Target, 5-carboxymethyl-2-hydroxymuconate isomerase from a Paracoccaceae bacterium: MAHLSIEYSENLGRQVDMAAFCEVARQAMAGSGTFPLAGIRVRAYCADHVAIGDGGDDLAFADLILRMGKGRDEATRLQVVEAVYAALENWVRPQITMPFALSLELVEINYPFAEKRLNTIRPALLARGAENV
Starting binder, a nanobody: EVQLVESGGGLVQTGDSLRLSCAASGSTSGIITMAWFRQAPGKQRELVARVLGETSTKYADFAKVRFTISRDTAKQTVYLQMSSLRPEDTAVYYCAVSILSGTYWGQGTQVTVSS

Backbone model:
């Protein structure tokens, strides 16, 4: 499992196509070589209410939490964080005209207190001929 | 490196239709969006419409009713069907393609709508 959750300020969404931002993240995660395709799930949530820094209305953020399964070493986890962060930073930076913070934290899923038994995505991708499922 | 070739522009009359095409070539794996922008004289470049992935579309308010964007993934080509054209649609129309490394732009195709 590789879940990327994105919380962002509404003013960011006025400058940045956040659906495209999710696709950038999905491609970066897929291209890292670390995650089976069937496990990659990216979503973004607009914060209904924010208070940032000094309370100014012109401050923006996107806060990212990557939840992945245990078993990768520290070097692999650091490489994944850098690959995903760099892809998003490079893609979004030219579009931003306000003070902006992009943050990404990687957390490991708290095994064995996780269940994922129901999954029809993997067989559907296999039926399409996808690899690294 | 992605190369873009726009076509289909020209001089038309108010009420006419045009179909713009943009073919992408080169390193086209991993395309995130294919889009049309336009720039009228003295104005900033503005989004007309974009396709995310294969079928997810977004339109500017002025385009929602009269324009349709579509993508042929096999040909890596994006189309803009424009109908009920008006003089205010006169602009250079630019194709844009986004991949992870950035956005690539065509050289533009002129659309001129006379009254």
């Amino acid at each position: 499992m590789a879940h990327l959750s994105i919380e962002y300020s509404e003013n960011l969404g006025r400058q940045v196509d956040m659906a495209a931002f999710c696709e950038v993240a999905r491609q970066a995660m897929a291209g890292s070589g670390t995650f089976p395709l069937a496990g990659i799930r990216v979503r973004a949530y607009c914060a209904d209410h924010v208070a940032i820094g000094d309370g100014g209305d012109d401050l923006a953020f996107a806060d990212l939490i990557l939840r992945m399964g245990k078993g990768r070493d520290e070097a692999t986890r650091l490489q994944v964080v850098e690959a995903v962060y760099a892809a998003l930073e490079n893609w979004v930076r030219p579009q931003i005209t306000m003070p902006f913070a992009l943050s990404l934290e990687l957390v490991e899923i708290n095994y064995p207190f996780a269940e994922k038994r129901l999954n029809t995505i993997r067989p559907a991708l296999l039926a399409r001929g996808a690899e690294n499922v | 490196e992605v190369q873009l070739v726009e076509s289909g522009g020209g001089l038309v009359q108010t009420g006419d239709s045009l179909r713009l095409s943009c073919a992408a070539s080169g390193s086209t794996s991993g395309i995130i969006t294919m889009a049309w922008f336009r720039q009228a004289p003295g104005k900033q470049r503005e989004l007309v419409a974009r396709v995310l992935g294969e079928t997810s579309t977004k339109y500017a308010d002025f385009a929602k009713v009269r324009f349709t964007i579509s993508r042929d993934t096999a040909k890596q080509t994006v189309y803009l069907q424009m109908s009920s054209l008006r003089p205010e649609d006169t602009a250079v129309y630019y194709c844009a393609v986004s991949i992870l490394s950035g956005t690539y732009w065509g050289q533009g195709t002129q659309v001129t709508v006379s009254s």

Residues are numbered sequentially along each chain. The site lay mostly on helices of the target, with a loop contributing D17. It was a mixed surface. A19, A20, V24 and W91 offered nonpolar contact, Q15, Q27 and Q95 offered polar groups, and D17 and E23 carried negative charge.

The starting nanobody met this surface with all three of its variable loops. In CDR1, the backbone of G30 hydrogen-bonded to target Q27, and I32 sat against A20, E23 and V24. In CDR2, R50 formed a salt bridge with D17, while L52 rested on A19, A20 and E23. In CDR3, S98 hydrogen-bonded to W91, and L100 lay against V24 and Q27.

Every structure and every binding outcome here was computed from predicted interfaces; nothing was measured in a laboratory. Each variant was compared with the parent, meaning the best design up to that point.

## T33S and I99K

The first variant carried two mutations, T to S at position 33 in CDR1 and I to K at position 99 in CDR3. Their combined effect on affinity was predicted to be beneficial, so both were carried forward. T33 had made only marginal contact with target A20, whereas S33 hydrogen-bonded to D17. I99 had lightly touched W91; K99 hydrogen-bonded to W91 through its backbone. The whole pose also shifted. Framework residues F37, Q44 and L47 gained contacts with Q15 and R14, while G30 lost its bond to Q27, I32 lost V24 and L52 lost A20. The new polar contacts may have outweighed those losses, but the two mutations were not separated, so neither can take the credit.

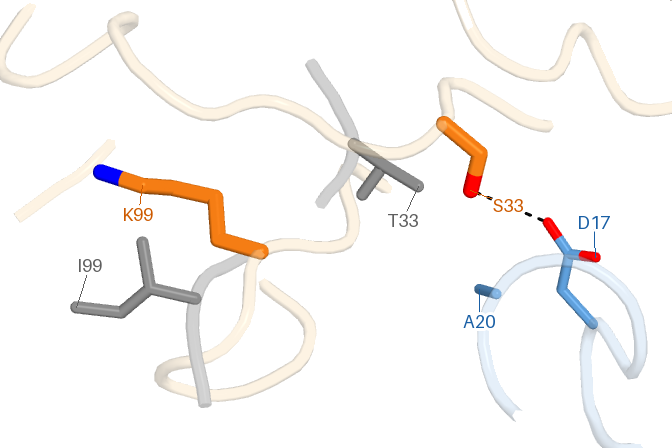
Close-up of T33S and I99K near target residues D17 and A20, with old side chains in gray, new ones in orange and the target's residues in blue. Only one of the repeated predictions is pictured each time, with dashes for its possible hydrogen bonds; the description keeps to bonds found in a majority of the models.

## K99S

The next variant changed K to S at position 99. Here the mutation was predicted to lower binding, and the parent kept its lysine. The one listed contact did not change: S99, like K99, hydrogen-bonded to W91 through its backbone. The contacts therefore do not explain the drop. Serine is shorter and uncharged, so the length or positive charge of lysine may have helped in some way the contact list does not capture.

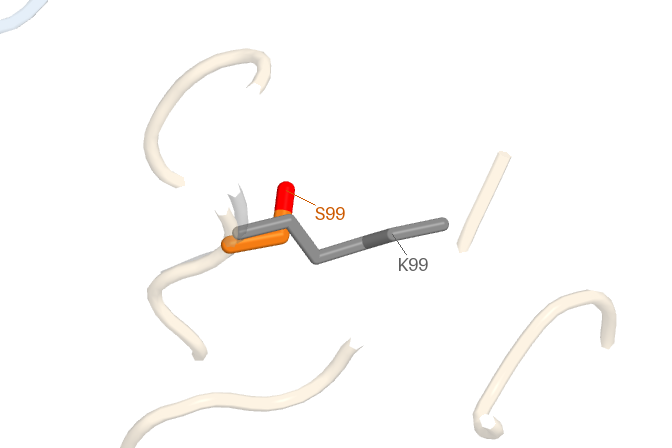
Close-up of K99S, where no target residue is close enough to be drawn.

## K99L and L100F

This variant paired K to L at position 99 with L to F at position 100, its neighbor in CDR3. For this binder, the pair was predicted to hinder binding severely, and neither mutation was kept. In the parent, the backbone of K99 bonded to W91 and L100 lay against V24 and Q27. The model could not place the variant reliably, so its new contacts cannot be read. The pair made this stretch of the loop more nonpolar and put a bulky aromatic ring at 100, which may have suited the site poorly. Which mutation did the harm remains open.

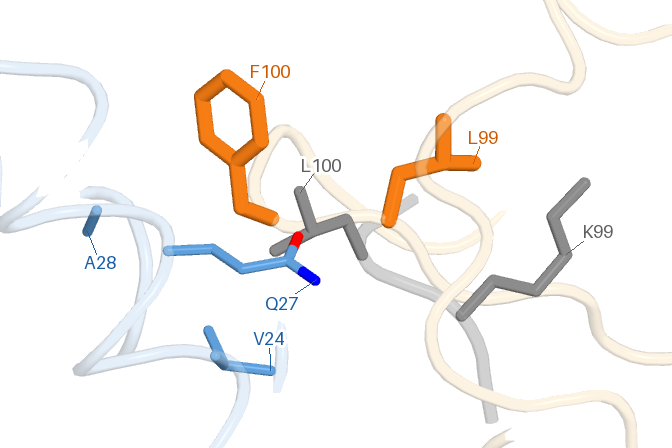
Close-up of L100F and K99L near target residues V24, Q27 and A28.

## L100Q

Next came a single mutation, L to Q at position 100. The predicted outcome was a gain in binding to the target, and Q100 became part of the parent. L100 had rested on V24 and Q27. Q100 kept both of those contacts, and its side chain added a hydrogen bond to the backbone of V24. The likely reason is that glutamine is close to leucine in size but polar, so it could fill similar space and also form a hydrogen bond.

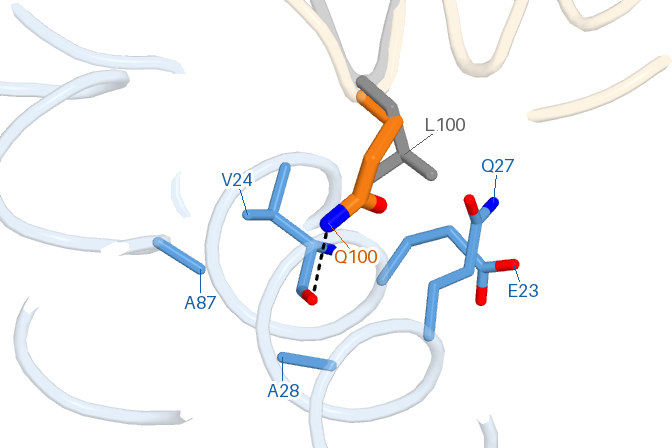
Close-up of L100Q near target residues E23, V24, Q27, A28 and A87.

## S98I and G102F

Two more CDR3 positions changed together: S to I at 98 and G to F at 102. When introduced into this binder, the pair was predicted to impair binding to the target badly, and the parent stayed as it was. In the parent, S98 made slight contact with A20 and W91, and G102 only grazed W91. Both positions sat close to the target with small residues. The variant had no dependable modelled pose, but two much larger side chains may have been too bulky there. The pair does not show which one mattered more.

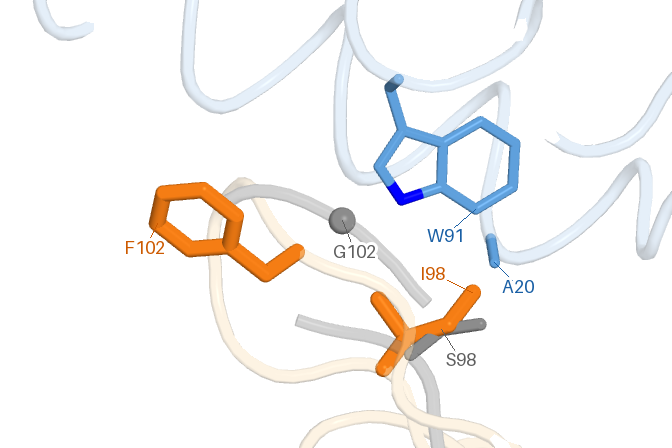
Close-up of S98I and G102F, with the variant laid onto the earlier design's pose, near target residues A20 and W91.

## I32V and G102I

This variant combined I to V at position 32 in CDR1 with G to I at position 102. Its predicted affinity, set against the parent, came out far behind, and both mutations were dropped. I32 had been resting on A20 and E23, and G102 had lightly touched W91. No trustworthy placement emerged for the variant. One mutation shortened a side chain in contact with the target, and the other added bulk where glycine had none. Either could have contributed, and this variant alone cannot tell them apart.

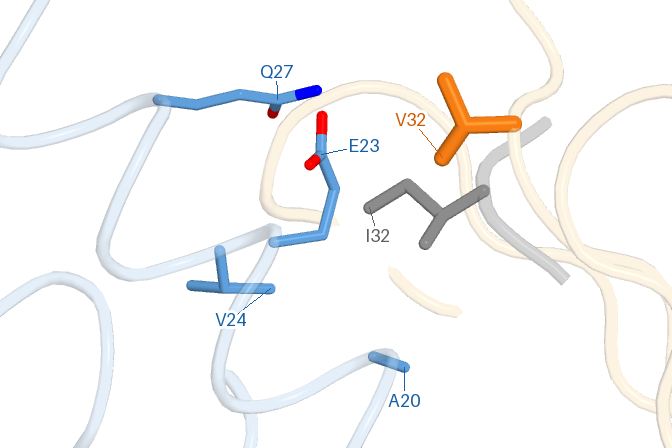
Close-up of I32V near target residues A20, E23, V24 and Q27.

## K99W and Q100L

Here K became W at position 99, and Q at position 100 went back to the original L. The effect on affinity was predicted to be strongly detrimental, so K99 and Q100 both stayed. In the parent, K99 held W91 through its backbone, while the side chain of Q100 bonded to the backbone of V24 and touched Q27. Leucine cannot form that side-chain hydrogen bond, and tryptophan replaced a charged chain with a large aromatic one. Either change may have hurt, but the modelled pose was too uncertain to show how.

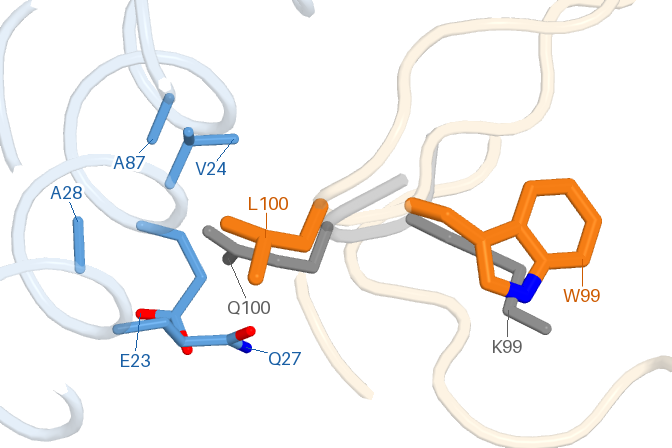
Close-up of Q100L and K99W near target residues E23, V24, Q27, A28 and A87.

## L52N and Q100Y

This variant changed L to N at position 52 in CDR2 and Q to Y at position 100. Here the pair was predicted to lower binding greatly, and the parent was unchanged. L52 had been lying against A19, a small nonpolar residue, and Q100 had been engaging V24 and Q27. Asparagine is polar and a poorer match for alanine, while tyrosine is much bulkier than glutamine. Those are plausible reasons, though the model gave no firm pose and the two effects were not separated.

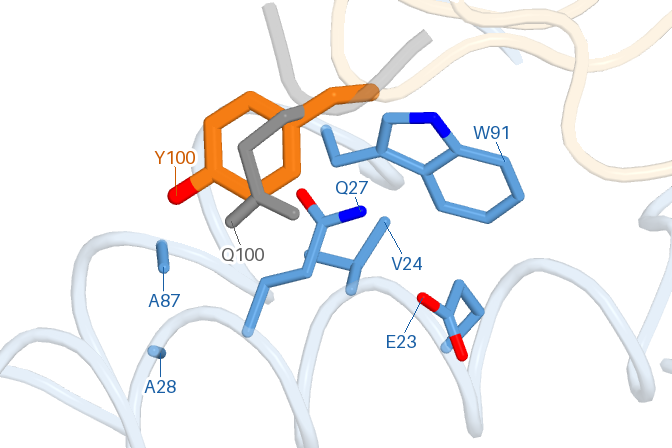
Close-up of Q100Y near target residues E23, V24, Q27, A28, A87 and W91.

## S98A and S101P

Two serines in CDR3 were replaced, S to A at position 98 and S to P at position 101. For this binder, the pair was predicted to hinder binding heavily, and both serines remained. Neither had been a strong contact: S98 lightly met A20 and W91, and S101 only brushed W91. So little contact does not explain so large a drop. Proline restricts the backbone, which may have disturbed the loop, but the variant's pose was unreliable and S98A was never tested alone.

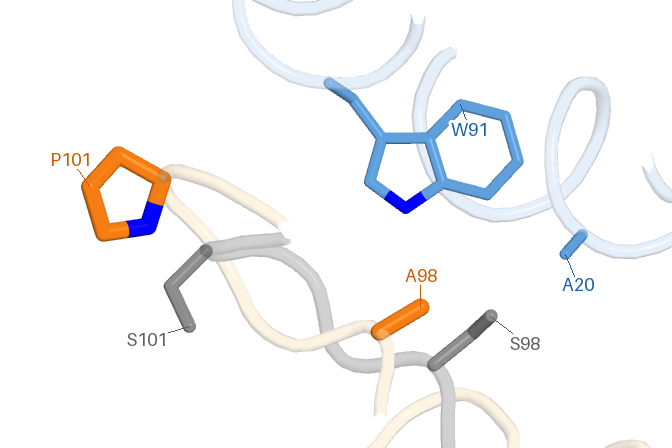
Close-up of S98A and S101P near target residues A20 and W91.

## S56N and T103V

This variant joined S to N at position 56 in CDR2 with T to V at position 103 in CDR3. The predicted outcome was a large gain in binding to the target, and both mutations entered the parent. T103 had hydrogen-bonded to Q95. V103 gave up that bond and instead lay against W91 and Q95. Valine is nonpolar, which probably suited the aromatic face of W91. Position 56 had no steady contact with the target before or after, so the visible change was at 103, but the two were not tested apart.

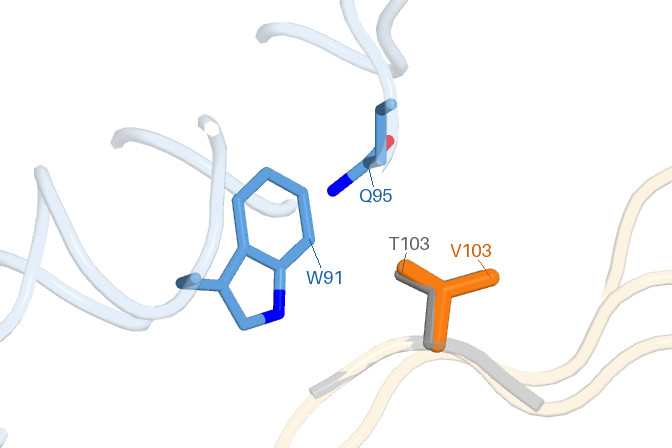
Close-up of T103V near target residues W91 and Q95.

## I32V

The mutation I to V at position 32 now appeared by itself. When introduced into this binder, it was predicted to impair binding to the target severely, and I32 stayed. The listed contacts were the same for both residues, A20 and E23. Valine is smaller than isoleucine, so it may have filled the space less well, but the contact list does not account for a drop of this size.

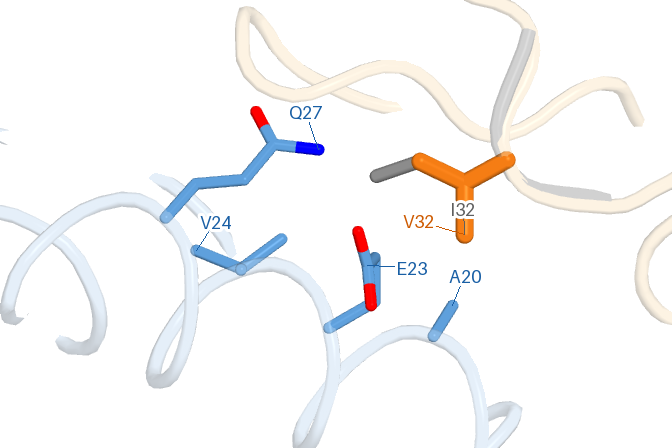
Close-up of I32V near target residues A20, E23, V24 and Q27.

## L52R

Here L became R at position 52. The predicted affinity of this variant, set against the parent, came out about even, so L52 was retained. L52 had rested on A19. R52 formed a salt bridge with E23, as opposite charges allow, but the contact with A19 was gone, and framework residue F37 lost its hold on Q15. The gain and the losses may simply have balanced.

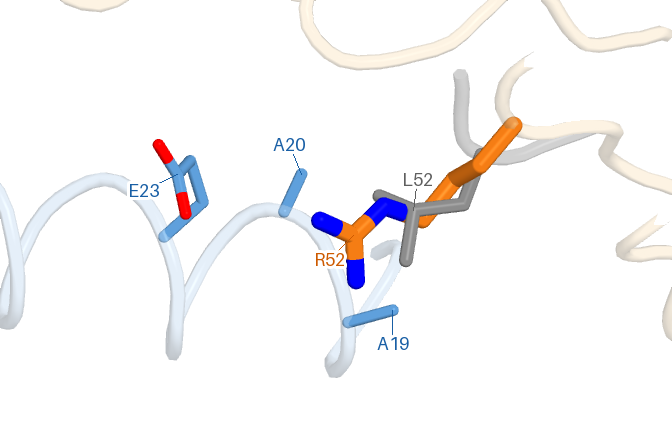
Close-up of L52R near target residues A19, A20 and E23.

## R50K

This variant changed R to K at position 50 in CDR2. The effect on affinity was predicted to be strongly detrimental, and R50 stayed. R50 had both touched D17 and formed a salt bridge with it. Lysine is also positively charged, so charge alone was apparently not enough. Arginine's larger, flatter charged group may have suited D17 better, but the variant had no dependable pose to confirm this.

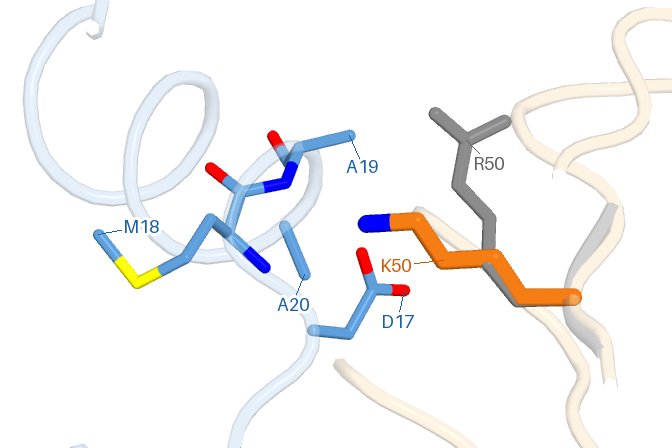
Close-up of R50K, with the variant laid onto the earlier design's pose, near target residues D17, M18, A19 and A20.

## S98N

Next, S became N at position 98. Here the mutation was predicted to lower binding greatly, and the serine was kept. On paper the contacts improved: S98 had only lightly met A20 and W91, while N98 rested on both and hydrogen-bonded to D17. The contacts do not explain the result. Asparagine is larger than serine, so its fit may have carried a cost that a contact list cannot show.

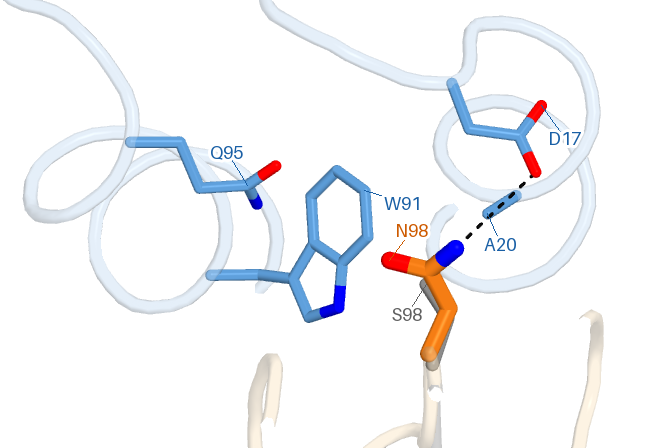
Close-up of S98N near target residues D17, A20, W91 and Q95.

## I32N and Q100E

This variant paired I to N at position 32 with Q to E at position 100. For this binder, the pair was predicted to hinder binding severely, and the parent kept I32 and Q100. I32 had been in contact with A20 and E23, and Q100 with V24 and Q27. Asparagine put a polar group where a nonpolar one had been, and glutamate brought a negative charge to a neutral position. Both are plausible problems, but the pose was unclear and the mutations were not separated.

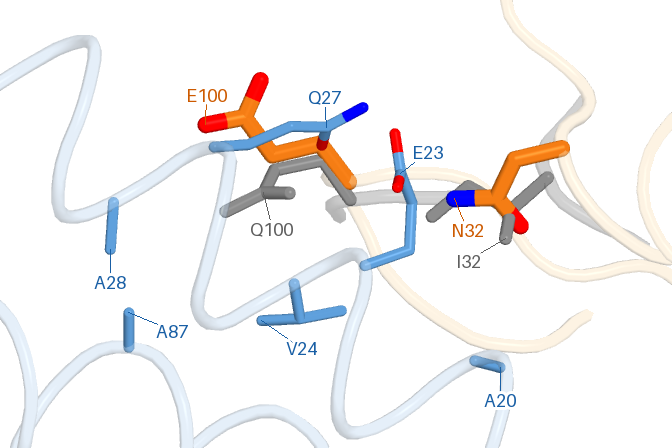
Close-up of Q100E and I32N near target residues A20, E23, V24, Q27, A28 and A87.

## G102R

Position 102 was then changed alone, from G to R. The predicted outcome was a large loss of binding to the target, and the glycine stayed. G102 had barely reached W91. Arginine is long and charged where glycine has no side chain, so crowding is a reasonable inference, although no reliable pose was available to show it.

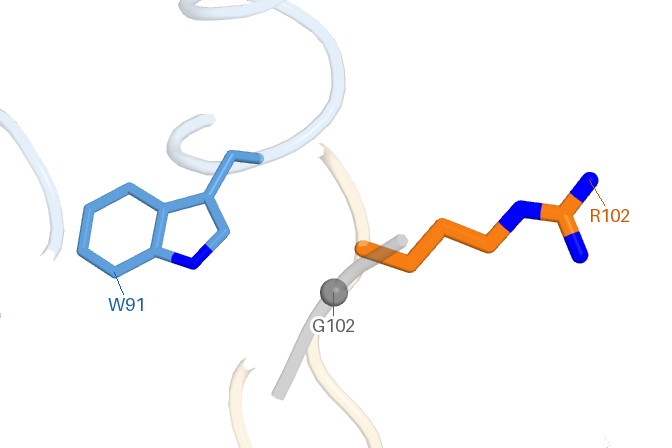
Close-up of G102R near target residue W91.

## R50N and G102R

The last variant combined R to N at position 50 with G to R at position 102. When introduced into this binder, the pair was predicted to impair binding to the target badly, and neither mutation was kept. N50 still touched D17 and hydrogen-bonded to it, but without arginine's positive charge the salt bridge was gone. R102 met W91 no better than G102 had. Nearby contacts also moved: I32 exchanged A20 for Q27, F37 exchanged Q15 for V16, and L52 exchanged A19 for E23. Since G102R had already done poorly alone, the share due to R50N is unknown.

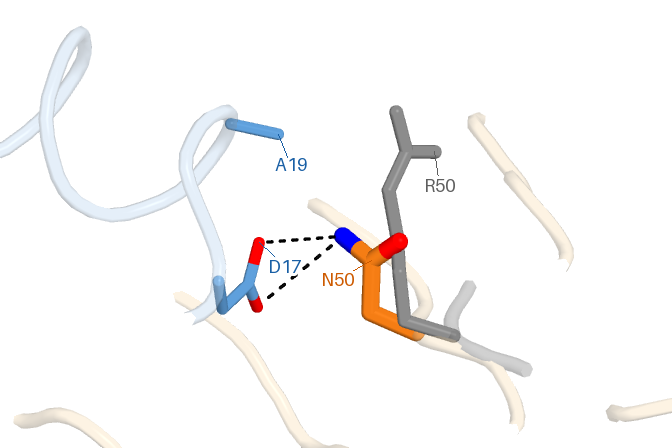
Close-up of R50N near target residues D17 and A19.

## The best design and what the target wants

The best design overall was the variant that introduced S56N and T103V, which also carried T33S, I99K and L100Q. It was predicted to bind far better than the starting nanobody.

Final binder: EVQLVESGGGLVQTGDSLRLSCAASGSTSGIISMAWFRQAPGKQRELVARVLGETNTKYADFAKVRFTISRDTAKQTVYLQMSSLRPEDTAVYYCAVSKQSGVYWGQGTQVTVSS

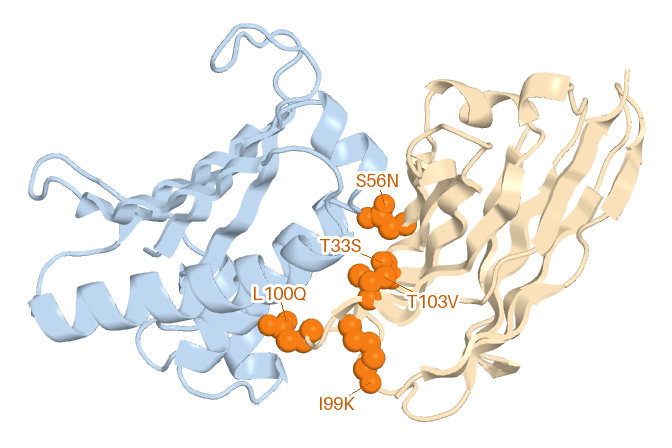
The whole final complex, with the target in pale blue, the binder in pale orange and the side chains that differ from the start as orange spheres.

The predictions favor a binder that matches this mixed surface point by point. Position 50 wants arginine facing D17: lysine alone was much worse, and asparagine failed alongside G102R. Position 32 wants the full nonpolar bulk of isoleucine against A20 and E23, since even valine alone cost a great deal. Position 100 wants a neutral, polar side chain of glutamine's size, able to touch V24 and Q27 and bond to the backbone of V24. Leucine was weaker in the direct comparison, and phenylalanine, tyrosine and glutamate appeared only in pairs that did badly.

At position 99, lysine was preferred to serine, for reasons the contacts leave open. Position 103 seems to want a small nonpolar side chain against W91 and Q95, and position 33 a serine that can reach D17, but each of those gains came with a second mutation. Position 52 is more tolerant: leucine against A19 and arginine facing E23 came out about even. The framework helps too, with F37, Q44, R45 and L47 meeting the target around R14, Q15, T97 and Q95.

The main thing to avoid is added bulk where CDR3 runs close to the target. Position 102 is best left as glycine, since arginine alone was much worse and every pair that replaced the glycine also failed. Position 98 is best left as serine, since asparagine did badly even while gaining contacts. That is a useful caution: a longer list of contacts does not guarantee a better predicted binder.